# Mutations in a nanobody modeled against a DUF6036 domain-containing protein

The target is a DUF6036 domain-containing protein.

Target sequence: MIFEQDFTDFVQLLNDHQVKYMVVGAYALSFHGRPRHTGDLDIWIKPDAENAGKMVKVIAEFGFGQLGLAEEDFLRENYVTQLGYPPLRIDILNAISGVDFDEAYNTRLETEIDGLEISFISANDLIRNKRNVGRPKDIGDIEALEKLKKQQGDEPTQRKRGLRR

Starting nanobody, numbered sequentially along the chain: QVQLQESGGGLVQAGGSLRLSCAASGSTISRKPVGWYRQAPGKEREQVAGISLLDRTRYADSVKGRFTISRDNDTVYLQMNSLKPEDTAVYYCAASFGGFFSDDSSYAYWGQGTQVTVSS

Folding the sequences together gives this model.
Amino acid sequence: MIFEQDFTDFVQLLNDHQVKYMVVGAYALSFHGRPRHTGDLDIWIKPDAENAGKMVKVIAEFGFGQLGLAEEDFLRENYVTQLGYPPLRIDILNAISGVDFDEAYNTRLETEIDGLEISFISANDLIRNKRNVGRPKDIGDIEALEKLKKQQGDEPTQRKRGLRR
Amino acid sequence: QVQLQESGGGLVQAGGSLRLSCAASGSTISRKPVGWYRQAPGKEREQVAGISLLDRTRYADSVKGRFTISRDNDTVYLQMNSLKPEDTAVYYCAASFGGFFSDDSSYAYWGQGTQVTVSS
């Protein structure tokens, strides 16, 4: 999987502040074995008061404190916060369709890429999200993800500690 | 307000080494992304190395293993070893306001440049 180095500090800051999050969208597709080129990093966060306070700190430390974002920007359902310039963008999502944060968080995949700890939405929850959205590209993504799951067998007991990858 | 100044350029024989420095005046770059760029006559400017706000580094393929970017508080260095004639260019340092560091549009401040000439 190719992960843009421009996003590495942002994810590290999320980890340093212990933000509850999952990577979703195109990078999650790529992680699960369906290549997708993207300049966008999609981060799904838990929209509660504790996480919102941490997000304000992360945004400021990442160099965007002058935007004046406040905790309520990370609490309102269906709000999206966008950081960056073309061709690179970080989308911070307070909700995604068809999936509950706490349920998805309990089944998230934790991995290490080039020394960076990253949390990803599970293949099953990514499929559920895409079924709920239902766009033509999402249908193709669902088919690819289901095929890849069969090639890998049952949802593998992936090495979540990073010792073996 | 950040003003950047490069130093350390010059003439060197192929196989030699130079160390470039980038320093800020009037402010700090200690927690800012910094990139080293070069431009040869008639060519587009290219990033040769970058250092992120958390000190993660990246390099162009053409310089990997030969160039090293580093930071000591408000000074960013580019150590250039095993220099080749194709490394001849004006070298610029640049600093960003945000956390992105790989794209030219992310950089708000640019130094005036320092000439590096590698003779064969």

All structures here are computer models of target and binder together, and the binding outcomes are predictions from those models, not measurements.

## L54N

Leu54, in the nanobody's CDR2 loop, lay against Asp9, Gln12 and Leu13 of a target helix, and its backbone hydrogen-bonded to Asp9. With asparagine in its place, computed binding went down sharply, and the mutant could not be placed reliably on the target. Asparagine is close to leucine in size but polar, so it was probably a poor partner for the target's Leu13.

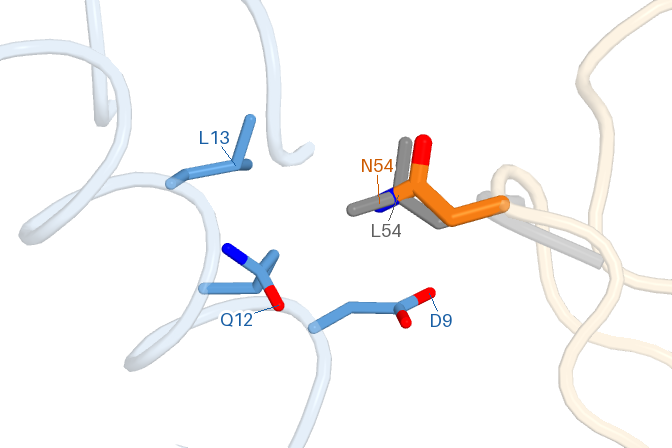
L54N overlaid on the parent pose near target Asp9, Gln12 and Leu13, with the old side chain gray, the new one orange and target residues blue. In every panel, a dashed line is a polar contact in that particular model; the description keeps to bonds found in a majority of the models.

## F100S

Phe100, in the nanobody's CDR3 loop, sat in a largely hydrophobic pocket formed by the target's Asp6, Phe7, Phe62, Phe64, Leu83, Gly84, Leu88 and Ile90. Mutation to serine was computed to be strongly unfavorable. No dependable complex emerged, presumably because a small hydroxyl-bearing side chain left most of the pocket empty.

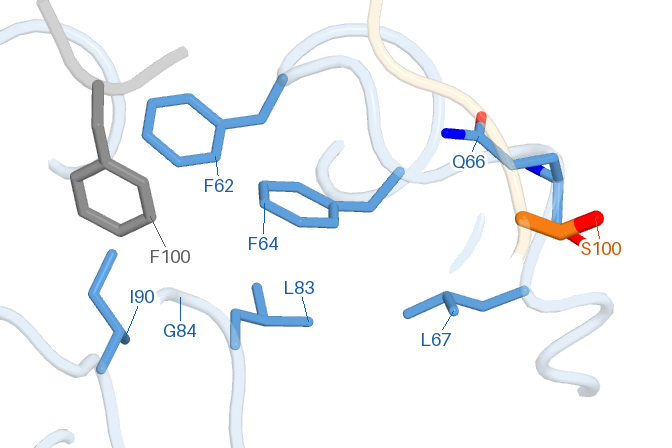
F100S overlaid on the parent pose, with target residues including Phe62, Phe64, Leu83 and Ile90.

## G99R

The backbone of Gly99 in CDR3 formed a hydrogen bond with the backbone of the target's Phe62. Arginine here brought a large fall in computed binding and left the binding mode uncertain. Glycine lets two main chains approach closely and adopts angles that other residues resist, so adding a side chain may have prevented this pairing.

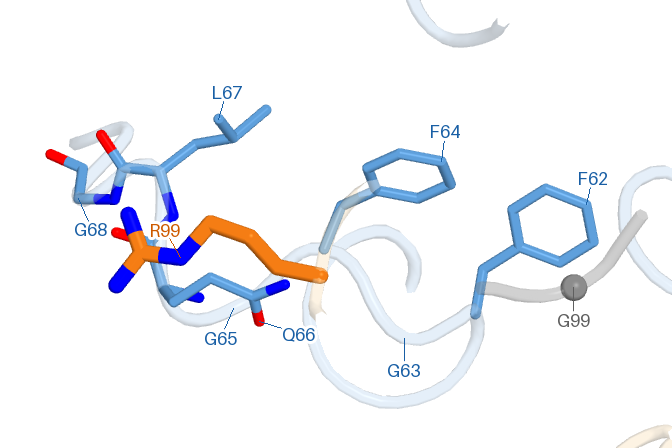
G99R overlaid on the parent pose beside the target segment from Phe62 to Gly68.

## L54W

This mutant put tryptophan in place of the CDR2 leucine that touched the target's Asp9, Gln12 and Leu13. Computed binding went far down, and the model offered no trustworthy pose. Tryptophan is hydrophobic, but its rigid double ring was probably too bulky. Together with L54N, this suggested that the site needed both nonpolar character and moderate size.

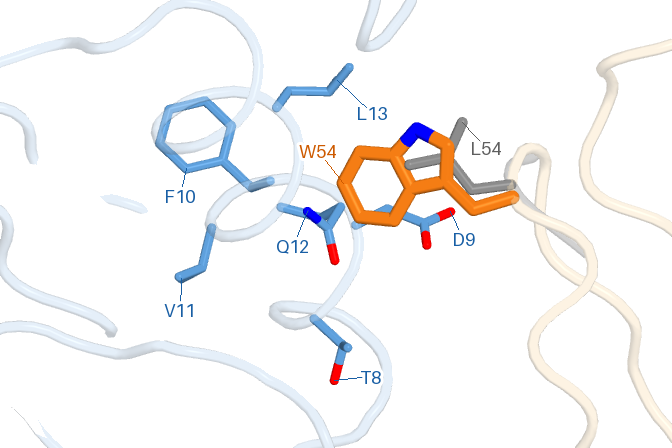
L54W overlaid on the parent pose beside target residues Thr8 to Leu13.

## L53H

The neighboring nanobody residue, Leu53, touched the target's Asp9 and Phe62 and made another backbone hydrogen bond to Asp9. Histidine was computed to be highly unfavorable, with no well-defined complex. Its flat, polar ring likely fitted against the target's Phe62 less well than leucine's branched hydrocarbon had.

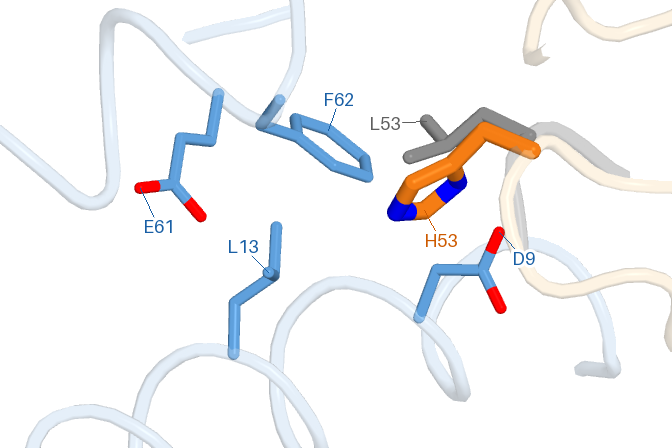
L53H overlaid on the parent pose near target Asp9, Leu13, Glu61 and Phe62.

## G98E

Gly98 in CDR3 only grazed the target's Phe62, Gly63 and Phe64. When it became glutamate, computed binding dropped steeply and the nanobody's position became unreliable. These target residues offer no positive charge, so a long side chain ending in a carboxylate may have lost contact with water without gaining a partner.

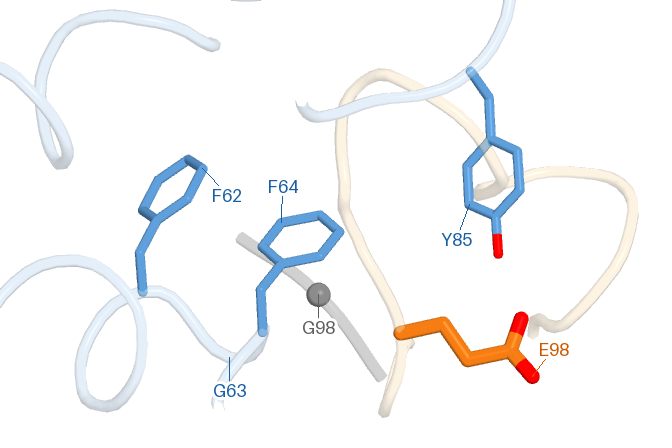
G98E overlaid on the parent pose near target Phe62, Gly63, Phe64 and Tyr85.

## R56N

Arg56 in CDR2 formed a salt bridge with the target's Asp9, hydrogen-bonded to Gln12 and rested against Thr8. Its replacement by asparagine was computed to be very unfavorable, and no credible pose remained. Being neutral, asparagine cannot form a salt bridge, and it was probably too short to span the same stretch of helix.

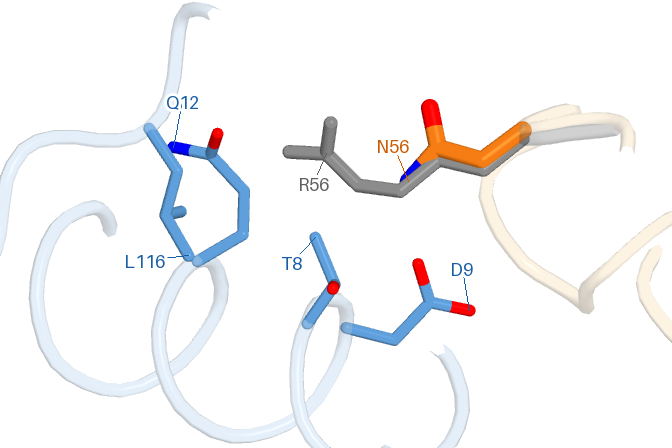
R56N overlaid on the parent pose near target Thr8, Asp9, Gln12 and Leu116.

## S52Q

Ser52, also in CDR2, made a hydrogen bond to the target's Asp9. Glutamine sent computed binding down by a wide margin, leaving the arrangement of the two proteins in doubt. Although glutamine can donate hydrogen bonds, its extra length likely overshot Asp9 or crowded the other CDR2 groups gathered around that residue.

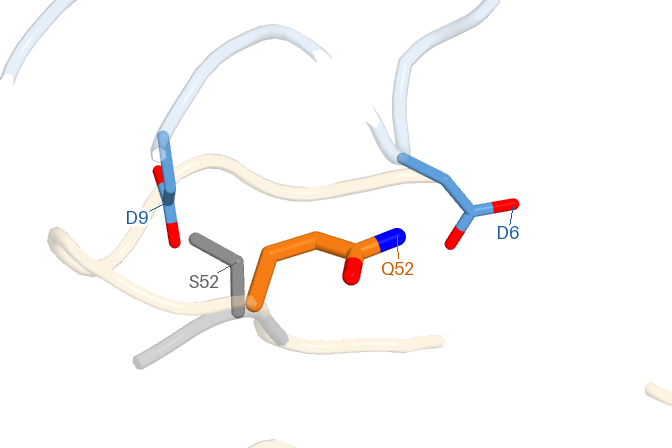
S52Q overlaid on the parent pose near target Asp6 and Asp9.

## F100V

Valine replaced the CDR3 phenylalanine that reached the target's Phe62, Phe64, Leu83, Ile90 and their neighbors in the pocket. The mutation was computed to be strongly unfavorable, and the mutant found no convincing placement. Nonpolar character alone was apparently insufficient, since a short, branched side chain cannot cover the walls that an aromatic ring reaches.

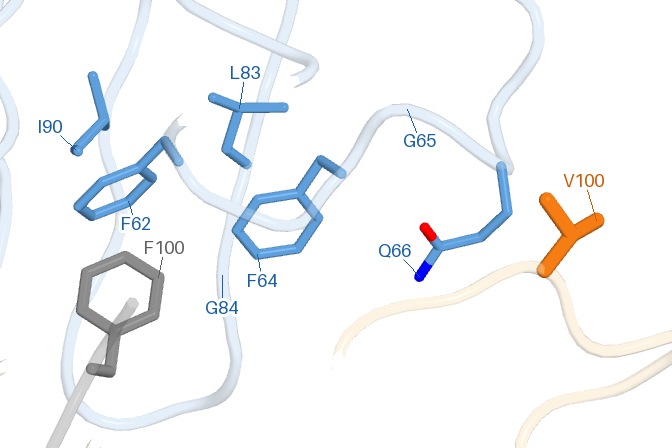
F100V overlaid on the parent pose, with target residues including Phe62, Phe64, Leu83 and Ile90.

## G99M

Methionine was introduced at the nanobody's Gly99, the backbone partner of the target's Phe62. Computed binding went down greatly, with no reliable structure for the complex. Because this neutral, flexible residue fared as poorly as arginine, a lack of room or of backbone freedom seemed a better explanation than charge.

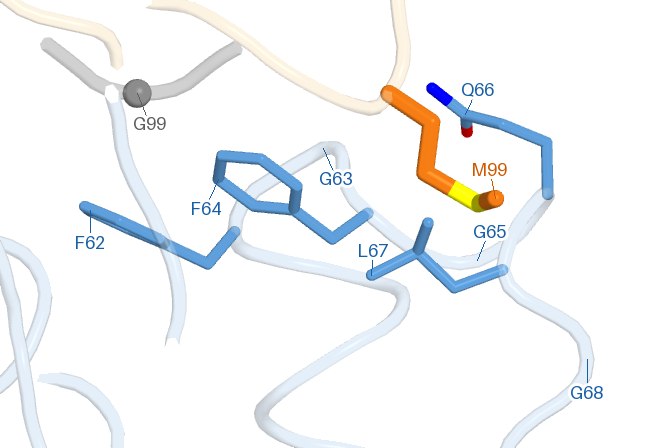
G99M overlaid on the parent pose beside the target segment from Phe62 to Gly68.

## F101W

Phe101 in CDR3 lay against the target's Gln5 and Asp6, with a hydrogen bond from its backbone to Asp6. With tryptophan there, computed binding went up, and this mutant became the parent sequence.

Trp101 kept those contacts and added a hydrogen bond to the backbone of the target's Gln5. Unlike phenylalanine, tryptophan carries a ring NH that can donate to a carbonyl oxygen. The likely benefit was a new polar link gained without giving up aromatic packing.

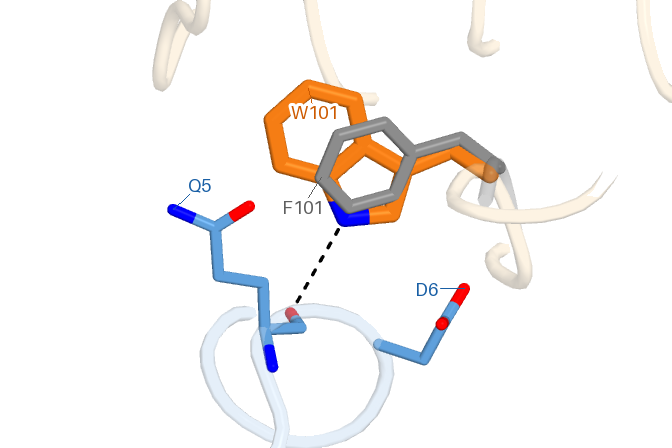
F101W beside target Gln5 and Asp6.

## D103L

In the new parent sequence, Asp103 of CDR3 made only glancing contact with Pro87 in a target loop. Leucine was computed to be highly unfavorable and gave no dependable pose, so Asp103 stayed. So light a contact does not explain the loss. The aspartate may have helped hold CDR3 in shape.

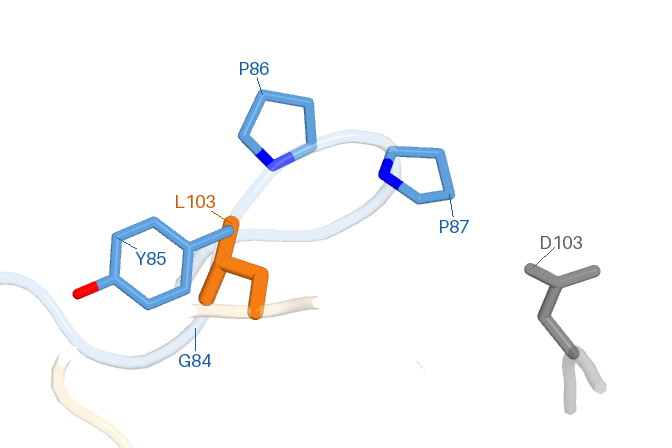
D103L overlaid on the parent pose near target Gly84, Tyr85, Pro86 and Pro87.

## G99Q

This mutant placed glutamine at Gly99, where the nanobody's main chain hydrogen-bonded to that of the target's Phe62. A large decrease in computed binding followed, and the pose was uncertain. Charged, nonpolar and neutral polar replacements had now behaved alike, which pointed to a need for glycine itself, although all three were long side chains.

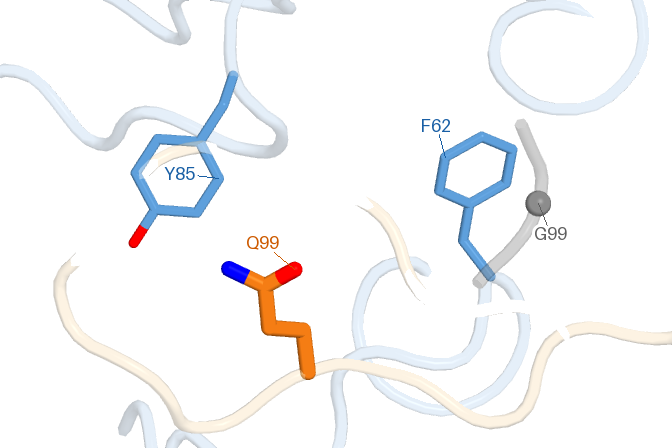
G99Q overlaid on the parent pose near target Phe62 and Tyr85.

## F97P

Phe97 in CDR3 did little more than brush the target's Gly63. Proline was computed to be favorable, and the parent sequence now carried F97P/F101W.

Pro97 touched the target's Gly63 just as lightly, so the contacts do not account for the gain. Proline's ring restricts backbone rotation, and it may have steadied the loop in a shape that presented the nanobody's Gly99 and Phe100 to the target.

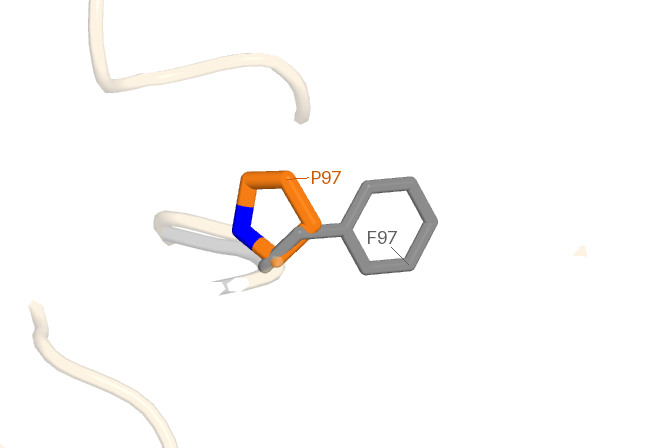
F97P, with no target residue close enough to be drawn.

## F100M

Methionine took the place of the nanobody's Phe100, whose ring contacted the target's Asp6, Phe7, Phe62, Phe64, Leu83, Gly84, Leu88 and Ile90. Computed binding went down, though less severely than with serine or valine in the earlier parent sequence, and phenylalanine was retained.

Met100 still reached the target's Asp6 and Ile90 but lost its packing with the rest of the pocket. Its long nonpolar chain probably filled part of the space while lacking the breadth of a ring.

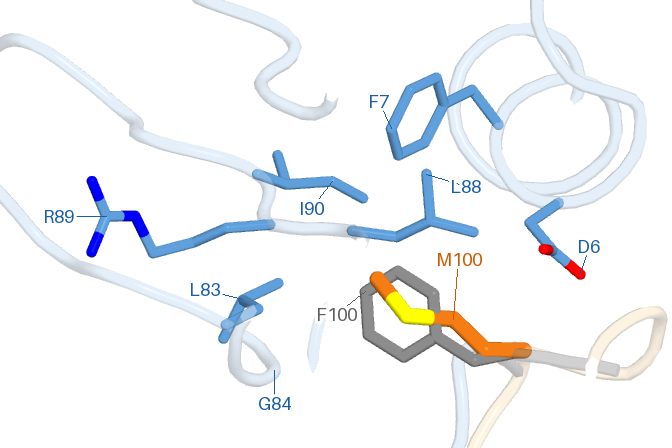
F100M, with target residues including Asp6, Phe7, Leu83, Leu88 and Ile90.

## F100K

Lysine was substituted for the same CDR3 phenylalanine, amid the target's Phe62, Phe64, Leu83, Leu88 and Ile90. This mutation was computed to be very unfavorable, and the model settled on no clear binding mode. Lysine resembles methionine in reach and flexibility but ends in a positive charge. Burying that charge was likely costly, even with the target's Asp6 nearby.

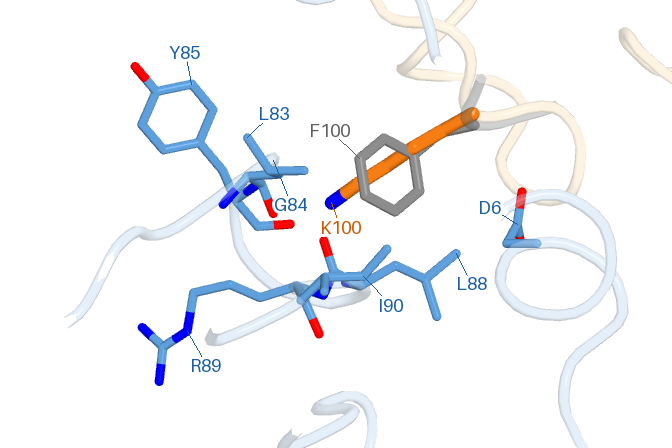
F100K overlaid on the parent pose, with target residues including Asp6, Leu83, Leu88 and Ile90.

## G98N

Asparagine replaced the nanobody's Gly98, which still only skimmed the target's Phe62, Gly63 and Phe64. Computed binding went up, and the mutation joined the parent sequence.

Asn98 packed against the target's Gly63 and Phe64, while the nanobody's Phe100 lost its contact with the target's Phe7. The added packing probably outweighed that loss. Asparagine is shorter than glutamate and uncharged, and it tolerates many glycine-like backbone angles. Any of these differences could explain why the two mutations at this position diverged.

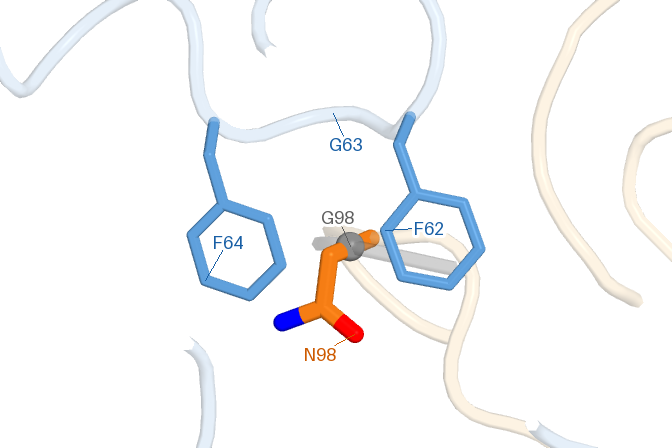
G98N beside target Phe62, Gly63 and Phe64.

## The F97P/G98N/F101W nanobody

The best design combined three CDR3 mutations, and its computed binding was far above that of the starting nanobody. Its interface was modeled with confidence and included a hydrogen bond from the nanobody's unmutated Arg58 to the target's Gln5.

Final sequence: QVQLQESGGGLVQAGGSLRLSCAASGSTISRKPVGWYRQAPGKEREQVAGISLLDRTRYADSVKGRFTISRDNDTVYLQMNSLKPEDTAVYYCAASPNGFWSDDSSYAYWGQGTQVTVSS

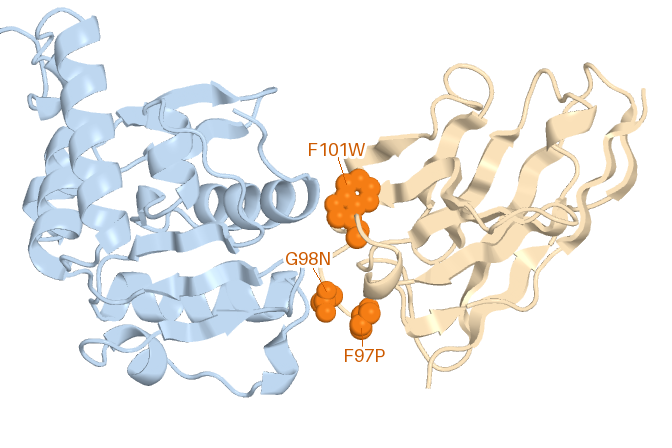
The whole final complex, with the target pale blue, the nanobody pale orange and the side chains that differ from the start as orange spheres.

## What the predictions favor for this target

The models favored two main anchors. One was a phenylalanine at nanobody position 100, filling the pocket lined by the target's Phe62, Phe64, Leu83, Leu88 and Ile90. Smaller or charged residues were strongly disfavored there, and methionine was only a partial substitute.

The other was CDR2 wrapped around the target's Asp9. The predictions favored a short hydrogen-bond donor at nanobody position 52, medium-sized hydrophobic residues at 53 and 54, and a long, positively charged arginine at 56. Polar replacements for the leucines, added bulk at 52 or 54 and a short neutral residue at 56 all lowered computed binding.

The remaining preferences lay in the nanobody's CDR3. Glycine at 99 allowed backbone pairing with the target's Phe62, and long side chains were disfavored there. Tryptophan at 101 offered both a ring and a donor to the target's Gln5, beside the nanobody's Ser102, which hydrogen-bonded to the target's Asp6 and was never varied. At the lightly contacting positions, the predictions favored proline at 97, asparagine rather than glutamate at 98, and keeping aspartate rather than introducing leucine at 103.